# Recognizing a charged helical surface: a nanobody against MMAB

A surface that mixes acids, bases and hydrocarbon poses a problem of compensation: each polar group that a binder covers gives up water and needs a partner in return. The site considered here, on the corrinoid adenosyltransferase MMAB, spreads such a mixture across several helices and an adjoining loop.

The target sequence: MGHGFSSTFTGERRSKDDQVFEALGTTDELSSAIGLASELSSESGHIFAEQLHKVQCMLQDVGANIATPISSAREAHLKRTSFTEKPVLELEQWIDKYTEQLPPLTAFILPSGGKSSAALHFSRAVCRRAERCVVPIVQAGEADPNVAKYLNRLSDYLFVLARYAAMKEGKEEKIYTRSEP

The starting nanobody: EVQLVESGGGLVQPGGSLRLSCAASGFLFDVYNMSWVRQAPGKGLEWIGRITSTSRTEYNPSLKSLVTISRDNSKNTLYLQMNSLRAEDTATYYCAKDGGYYGPIELLIRALDYWGQGTTVTVSS

Predicted structure:
Amino acid sequence: MGHGFSSTFTGERRSKDDQVFEALGTTDELSSAIGLASELSSESGHIFAEQLHKVQCMLQDVGANIATPISSAREAHLKRTSFTEKPVLELEQWIDKYTEQLPPLTAFILPSGGKSSAALHFSRAVCRRAERCVVPIVQAGEADPNVAKYLNRLSDYLFVLARYAAMKEGKEEKIYTRSEP
Amino acid sequence: EVQLVESGGGLVQPGGSLRLSCAASGFLFDVYNMSWVRQAPGKGLEWIGRITSTSRTEYNPSLKSLVTISRDNSKNTLYLQMNSLRAEDTATYYCAKDGGYYGPIELLIRALDYWGQGTTVTVSS
């Protein structure tokens, strides 16, 4: 990183945008959101909390990959921080498994459905923002495309899991209703 | 910056088949889900289906027997194969980058970030 900050007013500072630091911060925020969802899910007796722990571990590996710029890192470091497609395929298997157990969507649902479901939806929204932060780094050729694929598929997993959590708890999912005069 | 260009439309006889293509550029095609949508003259938009970055497909149940979606990530190209076409399949067909949101089929279109210009298919008796 080159020079960091400059001021334009008395007492005010500007920070330079740094795509990698923003992506690392958002990935950390995502892990924190998933950690909360995992705790709430465990309190409700959900066994999928172990999958959420594995996701948090994978997010560490996502962070390690984006923190290792391909253009400047040596091969040994790139090997240690590599990110394969296997976690992406695992998410697909989990999505399929929960989708099989869910009824078809017949309405546009709002984030709701109990504490586990609501926290999973919050995590889903953070995940979508994390993806937007990571994509430019991948597009520049500085990180493995599989990290972006992982985040893309993770948001769908969190959605399906939020529906599953609400169903298993017997909680109603709120639906969008258009207001008409 | 993001560009989606459909091709392969045209006139086809009832019972015929047609393969549409969508050339994508300006984004990480192999990371994103992609969708096909159509609009018959004077009608609303109808979601046809989507394909994930790992080539899993999901279809509108009313169209499932008529269509197959595929992709070639090495060519940044999305495909729609249509068979046993009928007059009611006359429409403009669009490819779109799928934002990954879920809802009723009629509202899945709200999750589509970017759209192509469309290609017109006419099924003439």

All structures and binding effects described here are computed predictions, not experimental observations. Residues are numbered sequentially along each chain rather than by an antibody scheme, and belong to the binder unless assigned to the target. Each candidate is built on and compared with the working design, the best variant so far.

## p.Tyr32Thr/p.Tyr102His

Tyr32 in CDR1 grazes target Glu131, Val135 and Asn152, while Tyr102 in CDR3 hydrogen-bonds to target Asp156 and rests against target Phe159. The pair of substitutions seems inconsequential for predicted binding and is not retained. Thr32 has no lasting contact, but His102 keeps both of tyrosine's partners and adds target Arg124, suggesting that one polar ring can stand in for another.

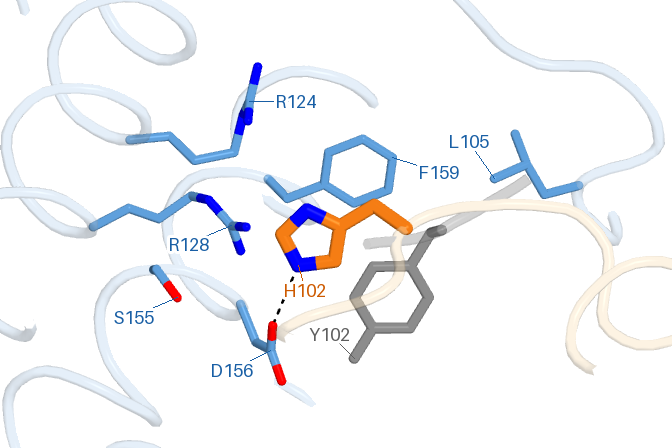
The p.Tyr102His site, with the old side chain gray, the new one orange and target residues, including Arg124, Asp156 and Phe159, blue. Here and below, any dashes link polar atoms that lie close in one sampled model; the discussion ignores those that don't recur across predictions.

## p.Asp30Trp

Asp30 in CDR1 lies just within reach of target Lys149. In this variant, the predicted interaction is greatly weakened, and Asp30 stays. No reliable bound arrangement emerges; plausibly, a bulky neutral indole is a poor replacement for a small acid beside the lysine.

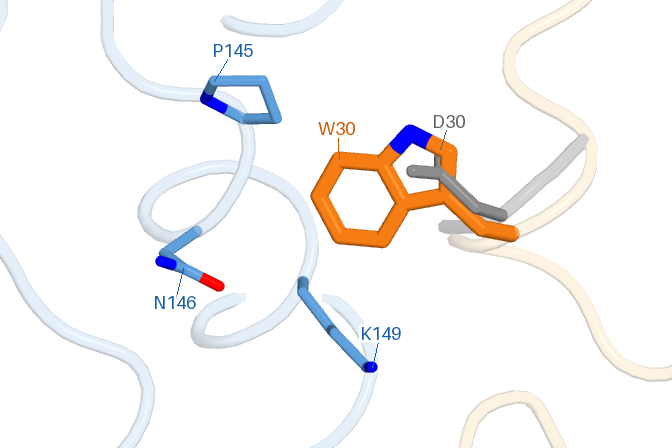
The p.Asp30Trp site with target Pro145, Asn146 and Lys149.

## p.Gly99Lys/p.Ile105Gly

In CDR3, Gly99 makes a backbone hydrogen bond to target Arg128, and Ile105 has no persistent partner. With both substitutions, the modelled grip is about the same, and neither is kept. Lys99 only brushes the arginine, while Pro104 shifts from target Phe108 to target Leu105. The backbone bond appears dispensable.

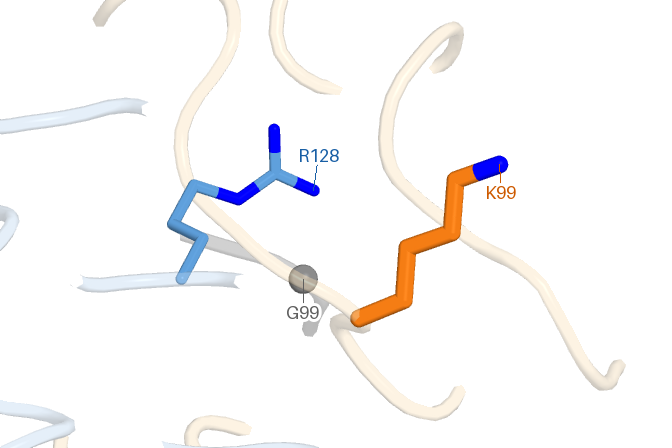
The p.Gly99Lys site with target Arg128.

## p.Asp30Glu/p.Glu58His

Asp30 scarcely reaches target Lys149, and Glu58 in CDR2 makes no regular contact. Carrying this pair, the binder is predicted to bind far better, and it becomes the working design.

Glu30 forms a salt bridge with target Lys149 and lies against target Pro145, while His58 grazes target Asp96. Elsewhere, Thr52 gains a hydrogen bond to target Glu92. An extra methylene probably brings the carboxylate within pairing distance, and removing the acid at position 58 may ease repulsion, but the two contributions cannot be separated.

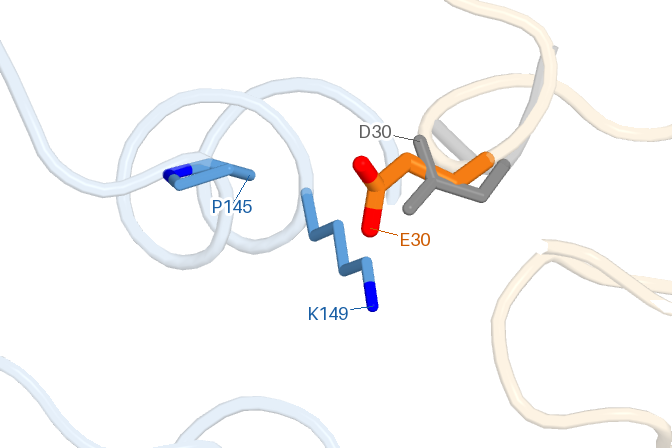
The p.Asp30Glu site with target Pro145 and Lys149.

## p.Tyr102Gly

Tyr102 now lies among target Arg124, Arg128, Ser155, Asp156 and Phe159, hydrogen-bonding to the serine. Predicted binding after removal of its side chain appears unchanged, and the working design stands. Gly102 merely skims target Phe108, while Tyr101 moves from that residue to target Phe159. The neighboring ring may compensate, so a residue with many contacts need not be essential.

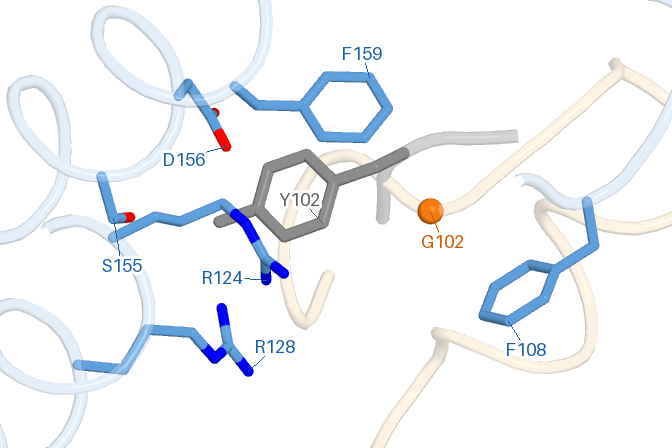
The p.Tyr102Gly site with target Phe108, Ser155, Asp156 and Phe159.

## p.Tyr32Val/p.Tyr102Ile

Branched aliphatic residues replace Tyr32, loosely held near target Val135, and Tyr102, bonded to target Ser155. The combination seems strongly unfavorable to predicted binding and is set aside. Val32 grazes only target Asn152, and Ile102 retains only target Phe159, although Arg50 gains a salt bridge to target Asp156. Since glycine is tolerated at position 102, lost contacts explain little; branching near the backbone might strain the loops.

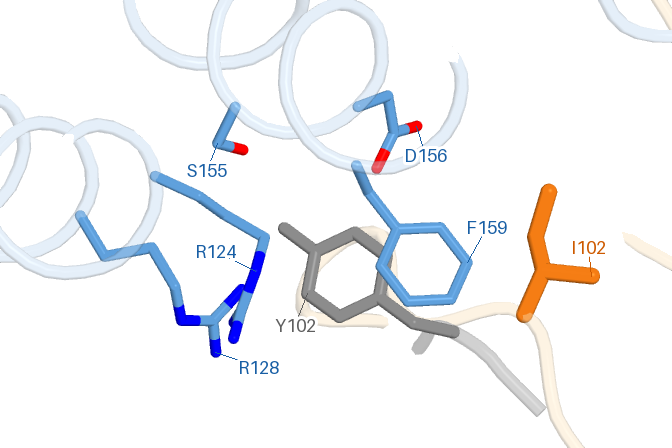
The p.Tyr102Ile site with target Arg124, Ser155, Asp156 and Phe159.

## p.Val31Ile/p.Gly100Ala

Val31 in CDR1 sits against target Ala148 and Lys149, and Gly100 in CDR3 brushes target Arg128. In this variant the computed interaction is preserved, leaving the working design as it is. Ile31 keeps the same partners, and Ala100 settles against the arginine as Gly99 loses its bond there. Both positions apparently have room for another carbon.

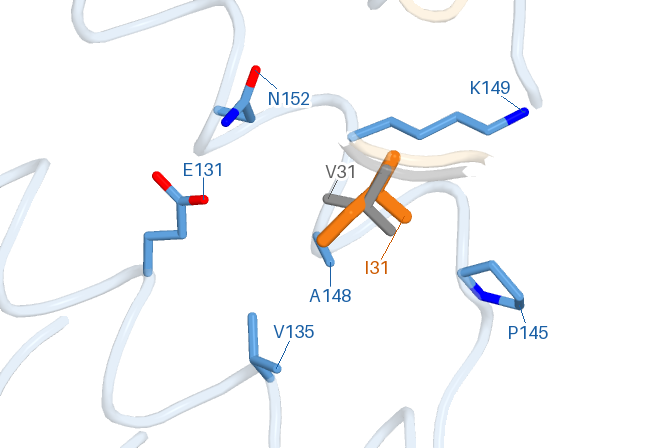
The p.Val31Ile site with target Val135, Ala148 and Lys149.

## p.Thr54Asn/p.Arg56His

In CDR2, Thr54 contacts target Leu89 and hydrogen-bonds to target Glu92; Arg56 lies along that glutamate and forms a salt bridge with target Asp96. With both replaced, the binder is expected to grip less well, and the pair is dropped. The packing partners remain, but both polar links disappear, as does the Glu30 salt bridge. These losses together may explain the decline.

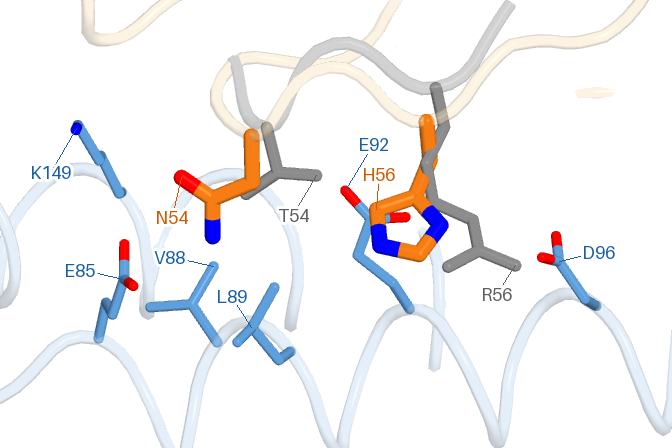
The p.Thr54Asn/p.Arg56His sites with target Leu89, Glu92 and Asp96.

## p.Asn33Ser

Asn33 in CDR1 lightly touches target Asn152, Arg153 and Asp156. Carrying serine instead, the binder is predicted to bind better, and this candidate becomes the working design. Ser33 only grazes target Arg153, against which Thr52 now packs. The smaller side chain may let its neighbors settle, or avoid burying an amide that has no firm partner.

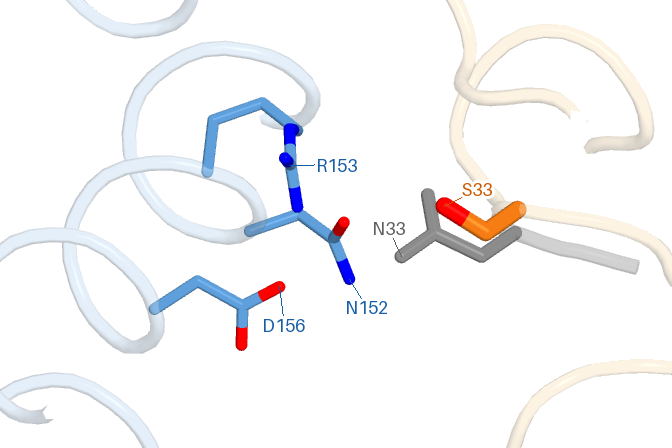
The p.Asn33Ser site with target Asn152, Arg153 and Asp156.

## p.Leu28Tyr/p.Glu30Trp

Leu28 in CDR1 rests on target Val138 and Gln139, while Glu30 pairs with target Lys149. Predicted binding after these substitutions is sharply reduced, and neither is adopted. The complex cannot be placed with confidence. The earlier result with Trp30 points tentatively to added bulk and lost charge there, though Tyr28 may contribute.

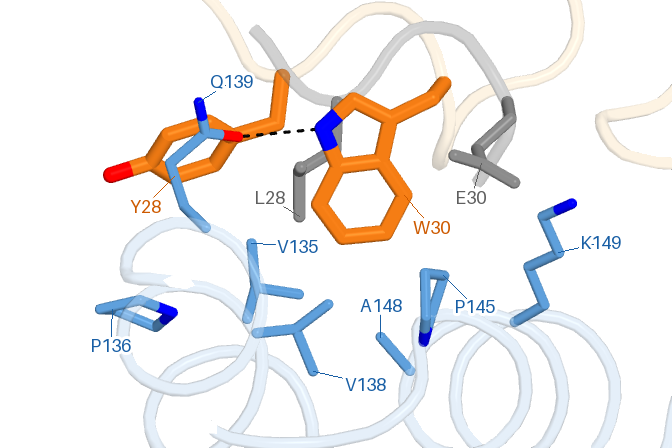
The p.Leu28Tyr/p.Glu30Trp sites with target Val138, Gln139, Pro145 and Lys149.

## p.Thr52Trp/p.Thr54Asn

Both CDR2 threonines hydrogen-bond to target Glu92. Thr52 also meets target Arg153, and Thr54 covers target Glu85, Val88 and Leu89. Replacing them seems unfavorable to modelled binding, so both stay. Trp52 only skims target Arg153 and Asp156, while Asn54 holds the glutamate but loses the other contacts. Threonine probably suits this helix by offering a hydroxyl and a methyl in little space.

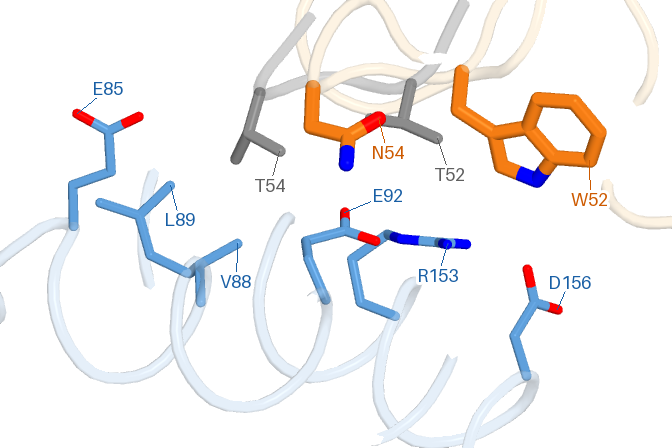
The p.Thr52Trp/p.Thr54Asn sites with target Leu89, Glu92 and Arg153.

## p.Leu28His/p.Tyr102Arg

Leu28 contacts target Val138 and Gln139; Tyr102 bonds to target Ser155 beside target Arg124 and Arg128. In this variant the predicted interaction is much weaker, and the working design is unchanged.

His28 keeps target Val138 and makes a backbone hydrogen bond with target Gln139. Arg102 forms a salt bridge with target Asp156 but approaches target Arg153, and Thr52 loses target Glu92. Repulsion and the replacement of a nonpolar leucine could each outweigh the new bonds.

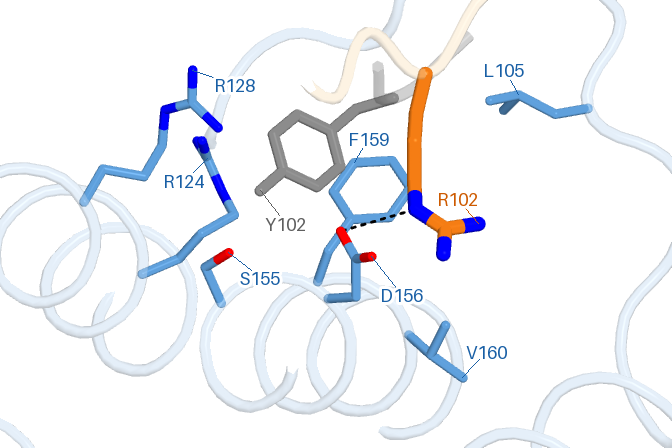
The p.Tyr102Arg site with target Arg124, Arg128, Asp156 and Phe159.

## p.Ser53Arg/p.Gly103Ala

Ser53 in CDR2 abuts target Lys149, and Gly103 in CDR3 brushes target Leu105 and Phe108. With this pair, the computed grip is far worse, and the candidate is discarded. No dependable structure is available to explain it. Arginine may crowd and repel the lysine, or alanine may restrict a turn that needs glycine.

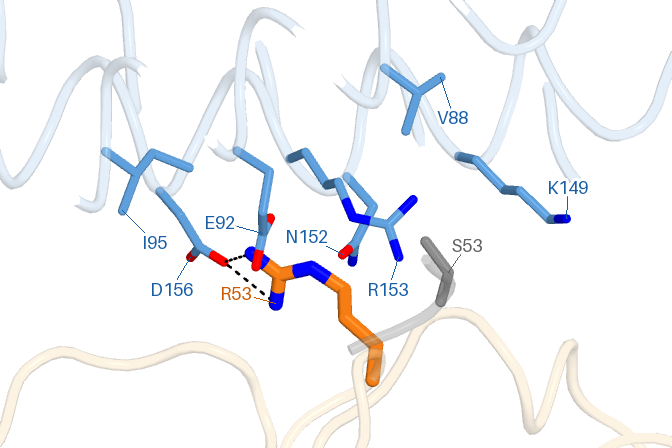
The p.Ser53Arg site with target Glu92, Lys149 and Arg153.

## p.Val31Asn

Val31 nestles against target Ala148 and Lys149. Carrying asparagine here, the binder is predicted to bind far worse, so valine remains. The bound geometry is uncertain, but the effect belongs to this position alone. Because asparagine is similar in size and isoleucine is tolerated, the likely cost is placing a polar amide in a nonpolar contact.

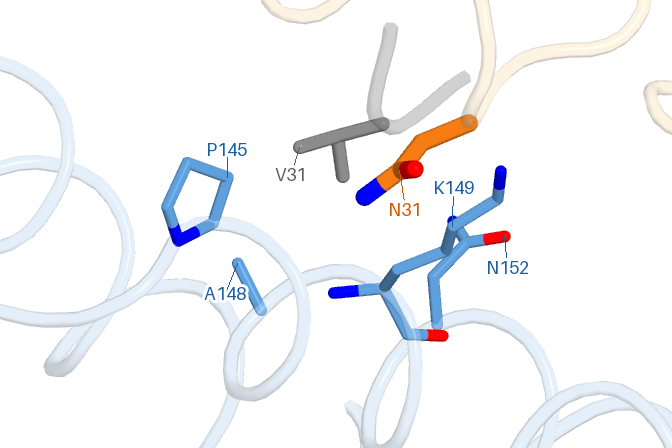
The p.Val31Asn site with target Pro145, Ala148, Lys149 and Asn152.

## p.Tyr32Phe

Tyr32 makes glancing contact with target Glu131, Val135 and Asn152. Computed binding after removal of its hydroxyl looks unchanged, and tyrosine is kept. Phe32 has the same light contacts, and Leu28 additionally reaches target Val135. The hydroxyl apparently contributes little.

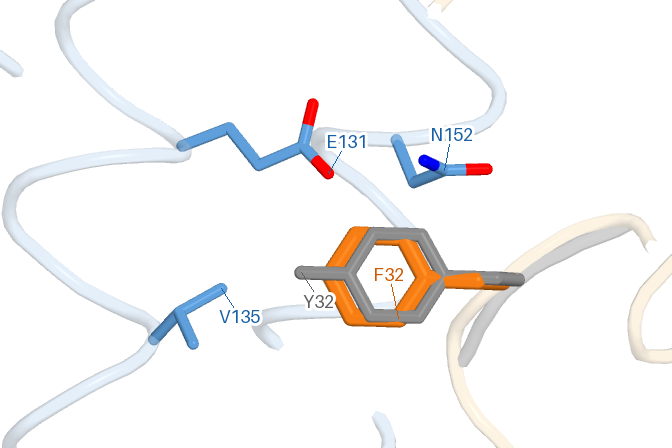
The p.Tyr32Phe site with target Glu131, Val135 and Asn152.

## p.Pro104Tyr/p.Ile105Gly

Pro104 in CDR3 lies along the target loop from Leu105 to Phe108, while Ile105 has no stable contact. These substitutions seem favorable to predicted binding, and both enter the working design.

Tyr104 reaches target Thr99, and Gly105 remains free. His58 gains a hydrogen bond to target Asp96, and Arg56 adds packing against target Gln93 and Asp96, while Tyr102 releases target Arg124 and Ser155. A more flexible CDR3 may let the binder lean toward the acidic helix. Gly105 brought no gain alongside Lys99, but that does not isolate tyrosine as the cause.

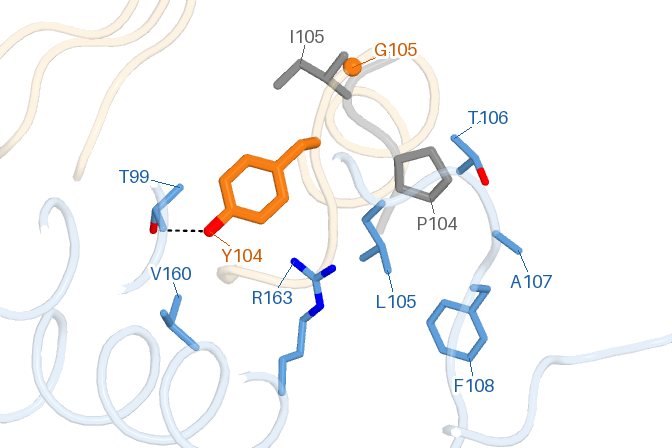
The p.Pro104Tyr/p.Ile105Gly sites with target Thr99, Leu105 and Phe108.

## p.Val31Trp/p.Thr52Trp

Val31 fits against target Ala148 and Lys149, and Thr52 bonds to target Glu92. In the double tryptophan variant, the modelled interaction is severely weakened, and neither change is kept. No trustworthy complex results. Indoles probably overfill these close contacts, though either could account for most of the loss.

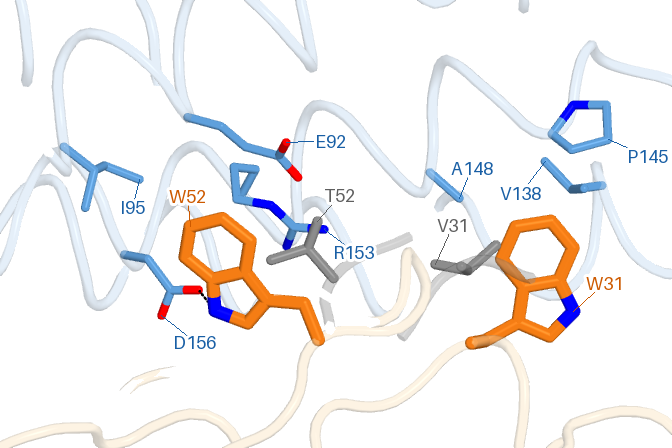
The p.Val31Trp/p.Thr52Trp sites with target Glu92, Ala148 and Arg153.

## p.Arg56Tyr/p.Tyr102Phe

Arg56 spans target Glu92, Gln93 and Asp96, forming a salt bridge with the last; Tyr102 now only grazes target Leu105 and Phe159. With this pair, the predicted grip is about the same, and the working design stands. Tyr56 retains only the glutamate, and Phe102 brushes the leucine. New contacts from Leu107 and Arg110 to target Phe108 may offset the missing salt bridge.

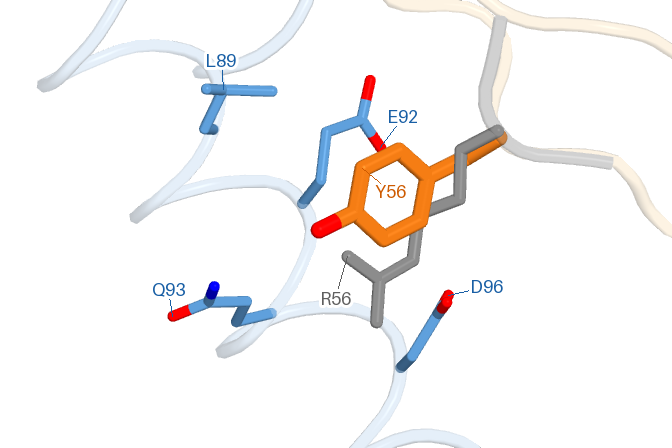
The p.Arg56Tyr site with target Leu89, Glu92, Gln93 and Asp96.

## The resulting design

The highest-ranked design carries p.Asp30Glu/p.Asn33Ser/p.Glu58His/p.Pro104Tyr/p.Ile105Gly. It has a confidently modelled interface and is predicted to bind far better than the starting nanobody.

Its sequence: EVQLVESGGGLVQPGGSLRLSCAASGFLFEVYSMSWVRQAPGKGLEWIGRITSTSRTHYNPSLKSLVTISRDNSKNTLYLQMNSLRAEDTATYYCAKDGGYYGYGELLIRALDYWGQGTTVTVSS

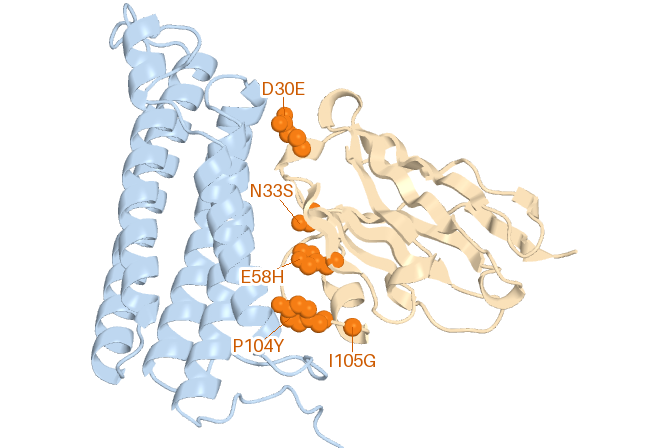
The final complex, with the target pale blue, the binder pale orange and side chains that differ from the start as orange spheres.

## What this surface asks of a binder

In CDR1, the predictions favor a modest aliphatic side chain at position 31, against target Ala148 and Lys149, and a small serine at position 33. The preferred design flanks these with Leu28 against target Val138 and with Glu30, an acid long enough to pair with target Lys149.

In CDR2, they favor compact hydrogen-bond donors at positions 52 and 54, facing target Glu92. His58 and Arg56 engage target Asp96, although the arginine's salt bridge appears replaceable. CDR3 is more accommodating: Tyr101 covers target Asp156, Phe159 and Val160, Leu107 meets the target loop, and Tyr104 with Gly105 is favored as a pair. Position 102 accepts histidine, glycine or phenylalanine in the settings tested.

The clearest things to avoid are tryptophan at position 30 and a polar amide at position 31. Paired substitutions also argue, less directly, against large rings at positions 31 and 52, polar rings at 28, asparagine at 54, Val32 together with Ile102, and arginine at 53 or 102, close to the target's own positive charges.